# Side chains at the interface of a minibinder and a beta-barrel protein

The target was an outer membrane protein beta-barrel domain-containing protein from an Ignavibacteria bacterium, possibly a single domain of it.

Target sequence: MKRSLLTFLIFSALTGTALSQFSLPPLSMNSKDKSVTGSSENLAEVALAVFPLNPILMIEGKKFYVGITKEIALGFFPYGRVATEYSLIFRETRVNHMRFSYNYDFPIEVGDFAAFLISIGGGYFTDFDKEGYFPQASFSLLIAFTDNLATNPYFKLRHTFMKDKEESDISDVSFGFSLCFIP

Starting binder sequence: MKRKELNEKFFKDMLEIAEKYEELFIELAEKGIENEELKKEYIKLVKEKFDFYVKVFKEYFKEIKQ

Predicted starting complex, target first:
Amino acid sequence: MKRSLLTFLIFSALTGTALSQFSLPPLSMNSKDKSVTGSSENLAEVALAVFPLNPILMIEGKKFYVGITKEIALGFFPYGRVATEYSLIFRETRVNHMRFSYNYDFPIEVGDFAAFLISIGGGYFTDFDKEGYFPQASFSLLIAFTDNLATNPYFKLRHTFMKDKEESDISDVSFGFSLCFIP
Amino acid sequence: MKRKELNEKFFKDMLEIAEKYEELFIELAEKGIENEELKKEYIKLVKEKFDFYVKVFKEYFKEIKQ
């Protein structure tokens, strides 16, 4: 737990620091950005801590669990997007989930700085004891801050087939914001 | 059904589904998190994230459509 929390916090701090280093254009997120950064340093600090932390709900062995998850991605558009995701599930065992995925994004609507996407992907799962493979699908928005940085607000559905037949498969749902680097 | 109408219905349906999942997240957090401080902070996270998420989607959907 302590190592897992430290890893999660370092990952969060690195993504927050990277975001703060970019000069953002005056996007039409103006009312949302202004309300977050507007009048209080406490709000800005909370937003940076909370923005990368997304809720996740999972089913394993007919039991429901909740937790937090964070995703970062590398976008190689239009060929696809690779992502890594680290989750902390609020339970006593198998708390830490790590996933690596490839995702293909199908644009539904495209604007100058943003696009609506349906995405299909899959990848590799581990809780550092057992492993599995998963398909996933998502509904999302890709919002470009710069030529090299975007955020990806998403709603994601996933099923993880566990390699060990004695382990229950995992189904999960999550929503929130992913950070996408565009090389 | 026209493409524009289908896209608007799809967007509306997705937001409705997300709202039902927000309610489910909160319900399961209330029943499943034993630590009262963590429970309170998690429910706050879910509500704030969902509110911001919906605002972002609505704002950018309008702008994409122009």

The site was a largely hydrophobic stretch of the target's strands and nearby loops, including Pro55, Leu57, Phe116, Phe155, Phe175 and Phe177. The 66-residue binder lay against it as two helices joined by a loop. All structures and effects described here came from calculations on the interface, with no experiment behind them. Each step made one swap in the best design so far, called the incumbent, and was judged against it.

## Along the two helices

The first step, F57E, replaced a helix 2 ring that rested against target Phe116, Phe139, Ser140, Leu141 and Pro153. The result was a predicted loss. Glu57 found no lasting partner, and binder Tyr53 lost its hydrogen bond to the backbone of target Tyr154. A carboxylate is costly to bury among nonpolar groups and probably could not stand in for the ring.

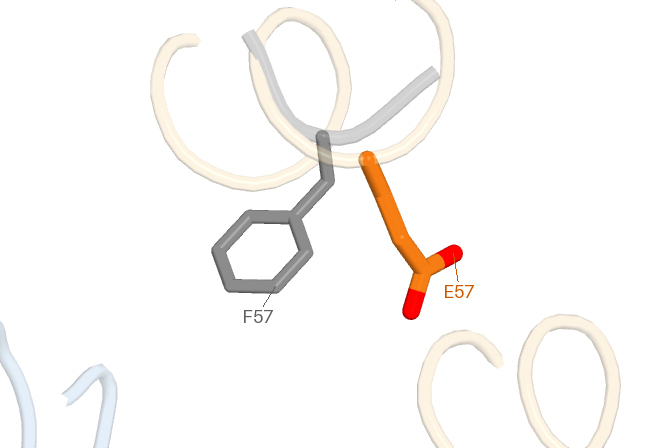
The F57E swap, with the old side chain gray and the new one orange; target residues, blue in these close-ups, are too distant to appear here. Dashes in these pictures mark polar contacts in a single prediction; the text goes by what most predictions agree on, which may be fewer bonds.

L28D put an acid in helix 1, where leucine had touched target Leu57 and Phe64. It was predicted to be tolerated, though without displacing the incumbent. Asp28 still met both residues, but the binder shifted and its Lys49 lost backbone hydrogen bonds. This end of the helix may have been exposed enough to accommodate a charge.

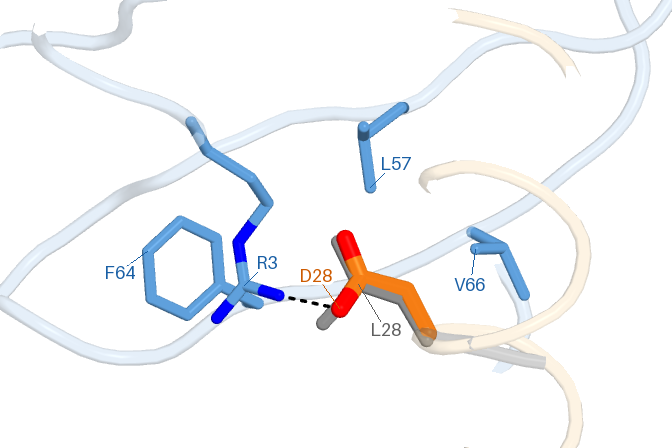
The L28D swap with target Arg3, Leu57, Phe64 and Val66.

V56A trimmed a helix 2 valine that leaned on target Phe177. The calculation strongly disfavored it. Ala56 had no stable contact, and the binder moved, separating its Asn7, Phe10 and Met14 from target Glu109, Ile118 and Phe139. The valine's small contact apparently helped to hold the whole binder in register.

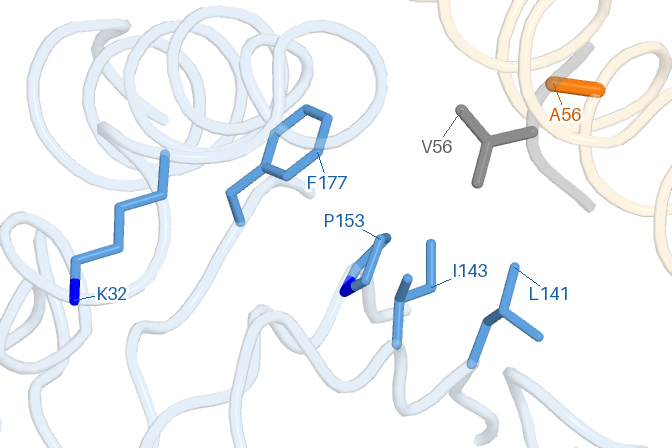
The V56A swap with target Lys32, Leu141, Ile143, Pro153 and Phe177.

Next, L45M altered a helix 2 leucine that only grazed target Leu53 and Ile68. The predicted effect was neutral. Met45 reached target Pro55, while binder Tyr53 lost touch with target Phe177. One nonpolar chain seemed about as good as the other at this margin.

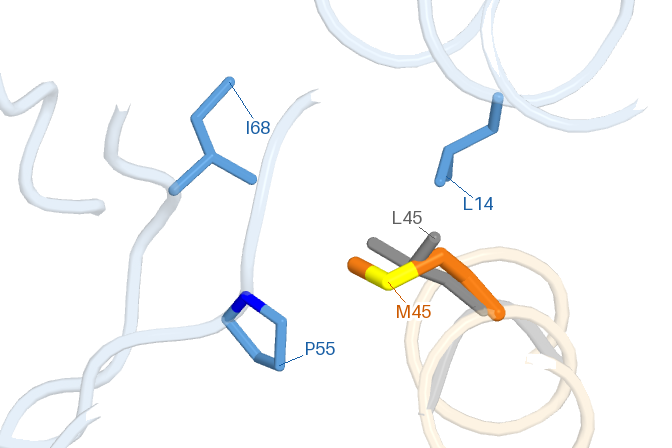
The L45M swap with target Leu14, Pro55 and Ile68.

K55R exchanged basic residues at a helix 2 position with no regular partner on the target. It was predicted to be harmless. Arg55 found no partner either, and keeping the charge at an unengaged position probably left little to change.

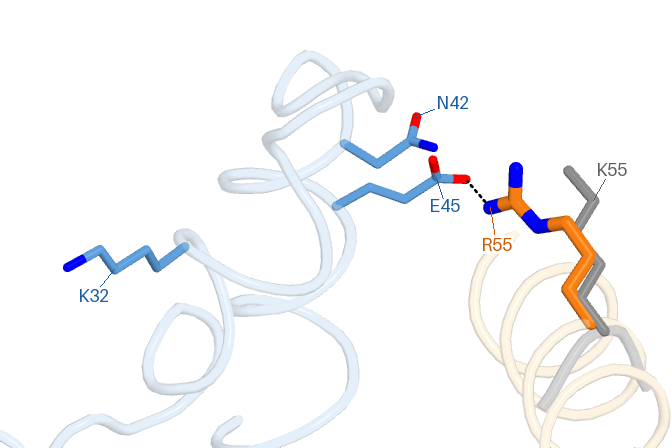
The K55R swap with target Lys32, Asn42 and Glu45.

Near the end of helix 2, I64V shortened a side chain that lay against target Glu109, Gly111, Ala114 and Ala115. The calculation registered no clear difference. Val64 kept none of these contacts steadily, which suggested that this peripheral packing contributed little.

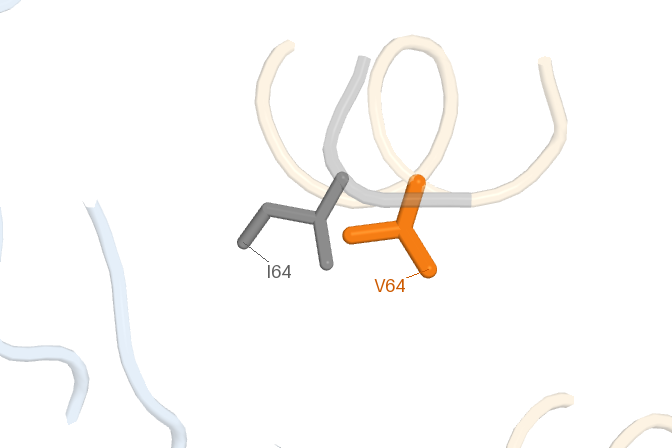
The I64V swap, with no target residue near enough to be drawn.

## The connecting loop and helix 2

I33Y placed an aromatic ring in the binder's loop, where isoleucine had contacted target Val66 and Phe90. This was predicted to be harmful. Tyr33 lay against target Arg91 and Glu92 instead, and the binder shifted, losing helix 1 contacts with target Glu109, Ile118 and Phe139. The larger, more polar side chain may not have fitted the isoleucine's hydrophobic niche.

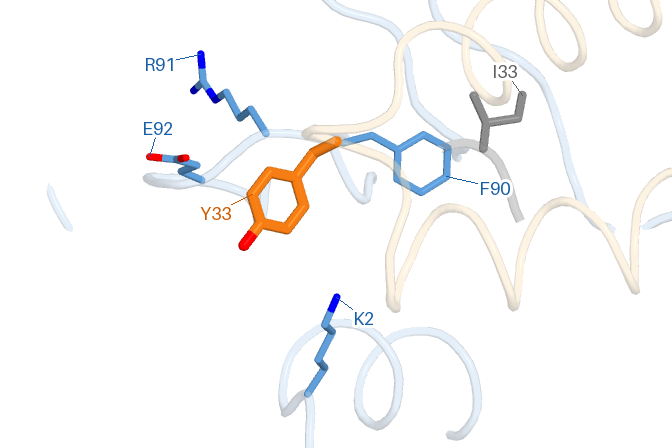
The I33Y swap with target Lys2, Phe90, Arg91 and Glu92.

K49I removed a helix 2 lysine that hydrogen-bonded to target Asn54 and the backbone of Phe51 and Leu53, while its carbon chain lay along Phe175 and Phe177. The swap was predicted to be tolerated, and the incumbent stayed. Ile49 could make none of those bonds but nestled against target Pro55 and Phe175. Nonpolar packing apparently compensated, so the charge did not seem essential.

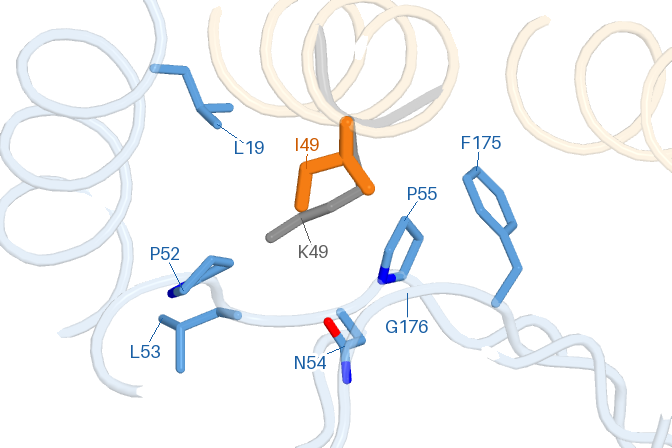
The K49I swap with target Leu19, Pro52, Leu53, Asn54, Pro55, Phe175 and Gly176.

Y53R changed a central helix 2 residue whose ring touched target Pro153, Tyr154, Phe175, Gly176 and Phe177, and whose hydroxyl bonded to the Tyr154 backbone. It was predicted to be severely damaging. The variant could not be placed reliably on the target, so its contacts were unknown. A flexible, charged chain was presumably a poor substitute for a ring in these hydrophobic surroundings.

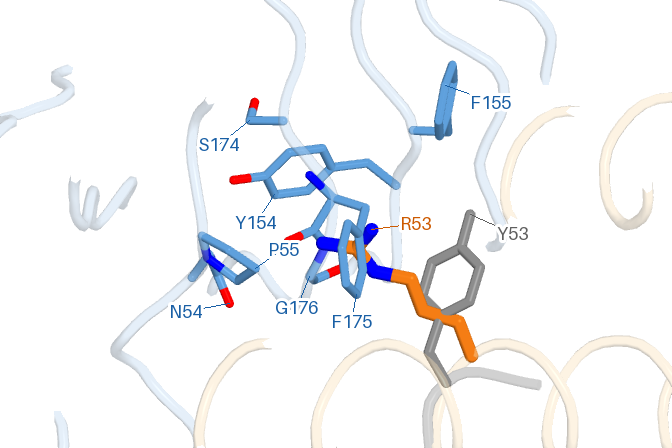
The Y53R variant laid onto the earlier design's pose, with target Asn54, Pro55, Tyr154, Phe155 and Ser174 to Gly176.

Farther along helix 2, Y60L replaced a tyrosine that met target Ala114 and Ile143. A large predicted loss followed. Leu60 touched target Leu141 and Ile143 but not Ala114, and binder Lys49 and Tyr53 lost hydrogen bonds to the target backbone. Hydrophobicity alone seemed insufficient here, and the ring's reach or flat shape probably mattered.

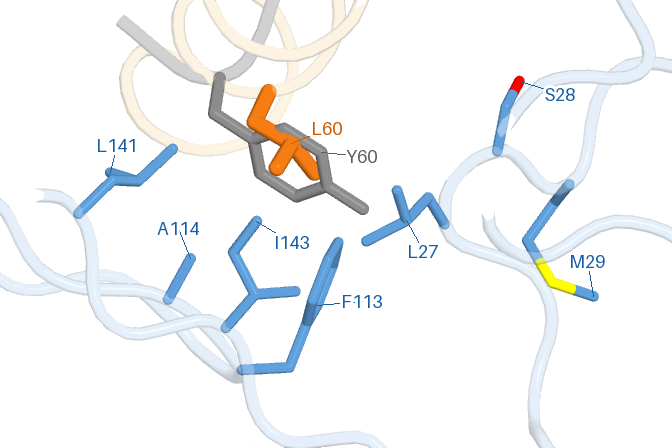
The Y60L swap with target Leu27, Ser28, Met29, Phe113, Ala114, Leu141 and Ile143.

## Around target Phe175 and Val66

E22H changed a helix 1 glutamate that had no consistent contact with the target. It brought a predicted gain, and the design carrying His22 became the incumbent. The histidine only brushed target Phe175. Binder Asn7 and Lys49 gained packing with target Glu109 and Asn54, respectively, though Lys49 lost backbone hydrogen bonds. Removing a negative charge beside a nonpolar surface may have helped, but the contacts offered no clear explanation.

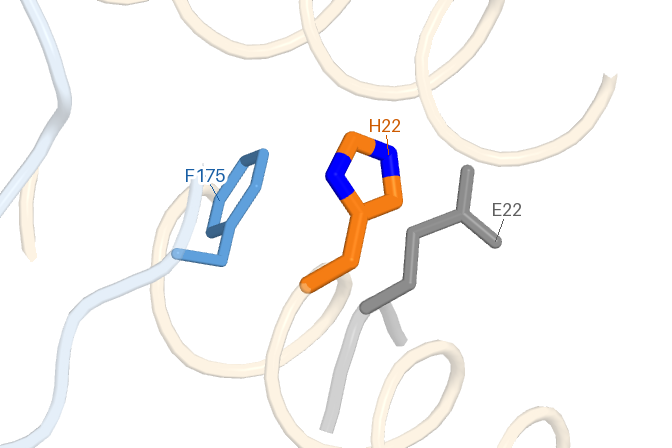
The E22H swap with target Phe175.

V46A shrank a helix 2 valine seated against target Pro55 and Phe175. The calculation disfavored it by a wide margin. Ala46 hardly reached either residue, and no other contacts changed. The missing methyl groups probably left a gap in the heart of the interface.

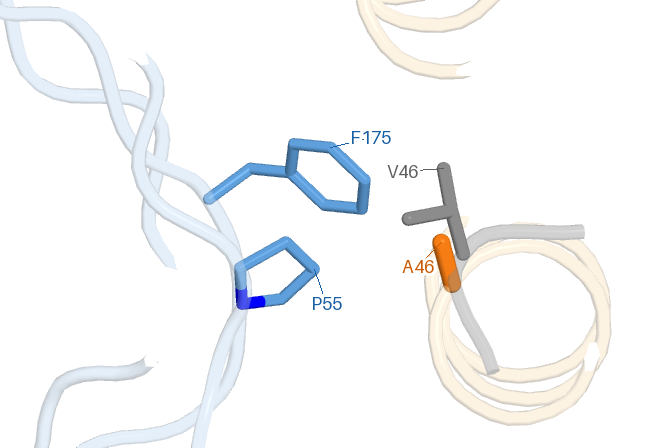
The V46A swap with target Pro55 and Phe175.

A29L enlarged a helix 1 alanine that lay just within reach of target Val66. This was predicted to be damaging. Leu29 did settle against Val66, and binder Tyr21 gained contacts, but binder Phe25 came away from target Ile56, Val173 and Phe175. The added bulk seemed to buy a local contact at the expense of more valuable packing nearby.

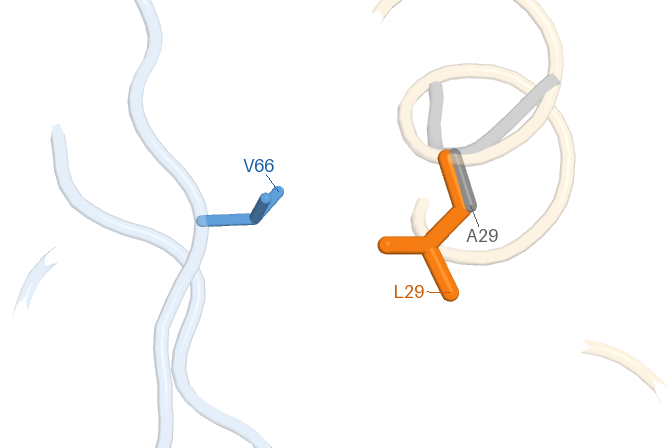
The A29L swap with target Val66.

Y53F removed the hydroxyl from binder Tyr53. In the incumbent, this residue hydrogen-bonded to the backbone of target Tyr154 and Phe155, with its ring against Pro153, Tyr154 and Phe175 to Phe177. The swap was predicted to be advantageous, and Phe53 joined His22 in a new incumbent.

The ring stayed on target Pro153, Tyr154 and Phe175. Binder Lys49 regained its bond to the backbone of target Leu53, and binder Phe57 regained contact with target Phe116. Taken with the arginine result, this suggested that the position suited a nonpolar ring. A buried hydroxyl must give up its bonds to water, and its bonds to the target may not have repaid that cost.

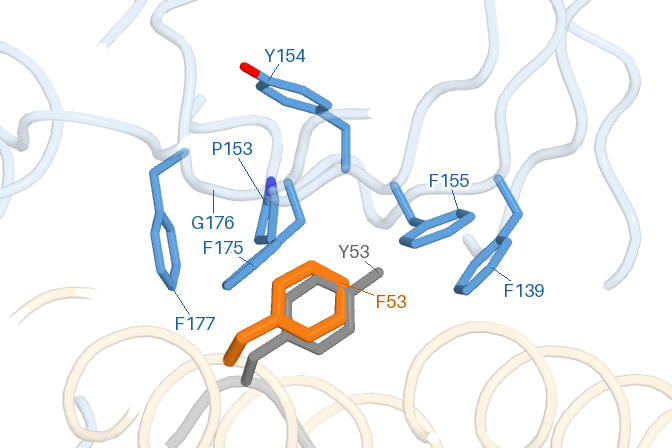
The Y53F swap with target Phe139, Pro153, Tyr154, Phe155, Phe175, Gly176 and Phe177.

## Contacts with the target's aromatic rings

Y21S put a small polar residue in helix 1, where tyrosine had spanned target Phe155, Leu157 and Val173. The calculation disfavored the change. Ser21 touched only Phe155, and was probably too short to cover the rest of this hydrophobic patch.

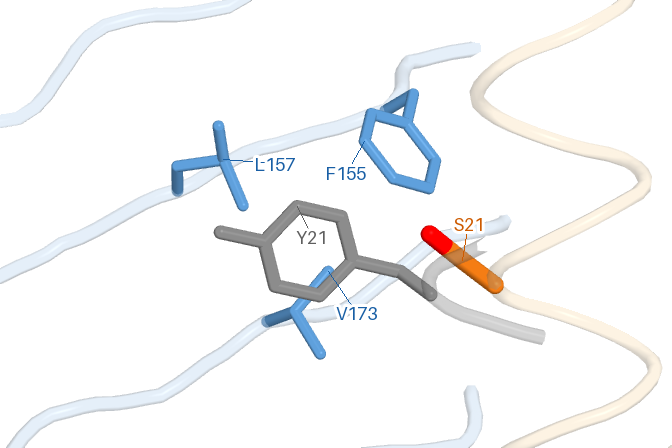
The Y21S swap with target Phe155, Leu157 and Val173.

F11Y added a hydroxyl to the helix 1 ring that rested on target Phe116. The outcome was a predicted loss. Tyr11 kept that contact, and binder Tyr60 gained a bond to the backbone of target Ala114, but binder Phe53 and Ile64 lost target Phe175 and Val110. The hydroxyl found no hydrogen-bond partner on the target and may have unsettled the packing, although the cause remained uncertain.

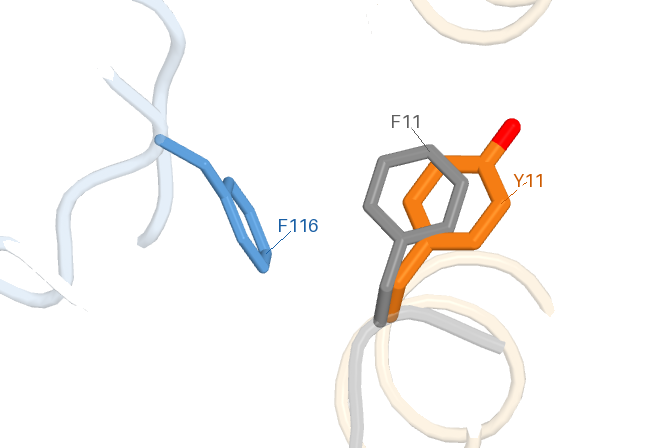
The F11Y swap with target Phe116.

K49W returned to the helix 2 lysine, which at this point bonded to target Asn54 and the Leu53 backbone and lay against Pro55, Phe175 and Phe177. It was predicted to be very harmful. Trp49 kept the backbone bond and the packing, and added packing on target Leu53, but lost the bond to Asn54. The binder shifted, pulling its Asn7 away from target Ile108 and Glu109. Since isoleucine had been tolerated, the indole's bulk was a likelier cause than the lost charge.

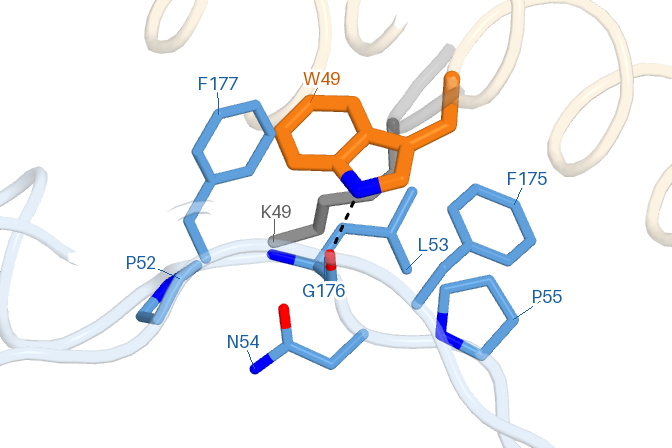
The K49W swap with target Pro52 to Pro55 and Phe175 to Phe177.

L38F introduced a ring early in helix 2, where leucine touched target Phe90. It was predicted to be harmless but no improvement, so it was not kept. Phe38 met the same residue, while binder Phe53 gained target Phe155 and binder Phe25 lost target Val173. This edge position apparently had room for either hydrophobic shape.

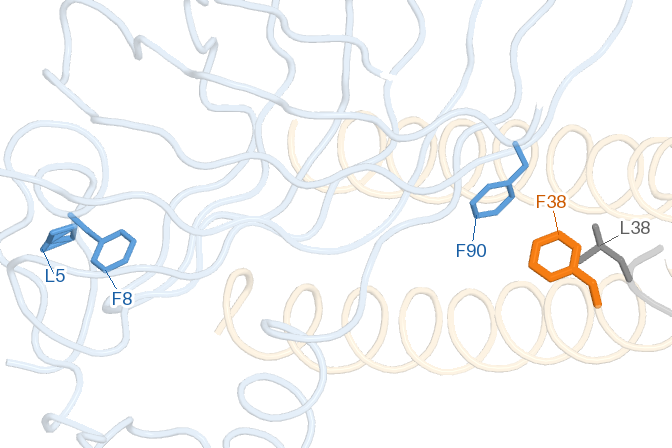
The L38F swap with target Leu5, Phe8 and Phe90.

## What the target wants from a binder

The best design carried E22H and Y53F. The calculation favored it over the start by a large margin and modelled its interface with confidence.

Final binder sequence: MKRKELNEKFFKDMLEIAEKYHELFIELAEKGIENEELKKEYIKLVKEKFDFFVKVFKEYFKEIKQ

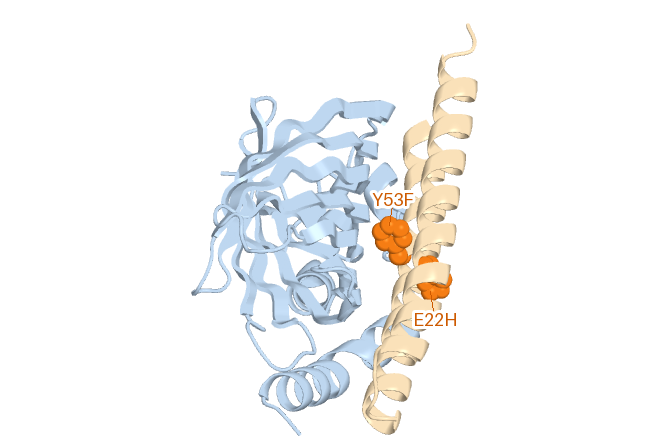
The whole final complex, with the target pale blue, the binder pale orange, and the side chains changed by E22H and Y53F as orange spheres.

The predictions favored a closely fitted hydrophobic face. On binder helix 2, that meant Phe53 against target Pro153, Tyr154 and Phe175, Phe57 against the patch around target Phe139, and Tyr60 by target Ile143. Binder Val46 and Val56 needed more than alanine's single methyl to reach target Pro55, Phe175 and Phe177.

On helix 1, the calculations preferred phenylalanine at 11 over target Phe116, a large ring at 21, histidine over glutamate at 22, and a small residue at 29. In the loop, they preferred isoleucine to tyrosine at 33. Binder Phe25 and Tyr42 also made broad contacts but were never varied. Binder positions 28, 38, 45, 55 and 64 accepted the swaps tried, and 49 accepted isoleucine in place of lysine.

The changes to avoid, by these predictions, were charges in place of the rings at binder positions 53 and 57, hydroxyls on the rings at 11 and 53, smaller side chains at 21, 46, 56 and 60, and extra bulk at 29, 33 and 49. An added contact or hydrogen bond was a poor guide by itself, and what happened to the packing across the whole interface appeared to matter more.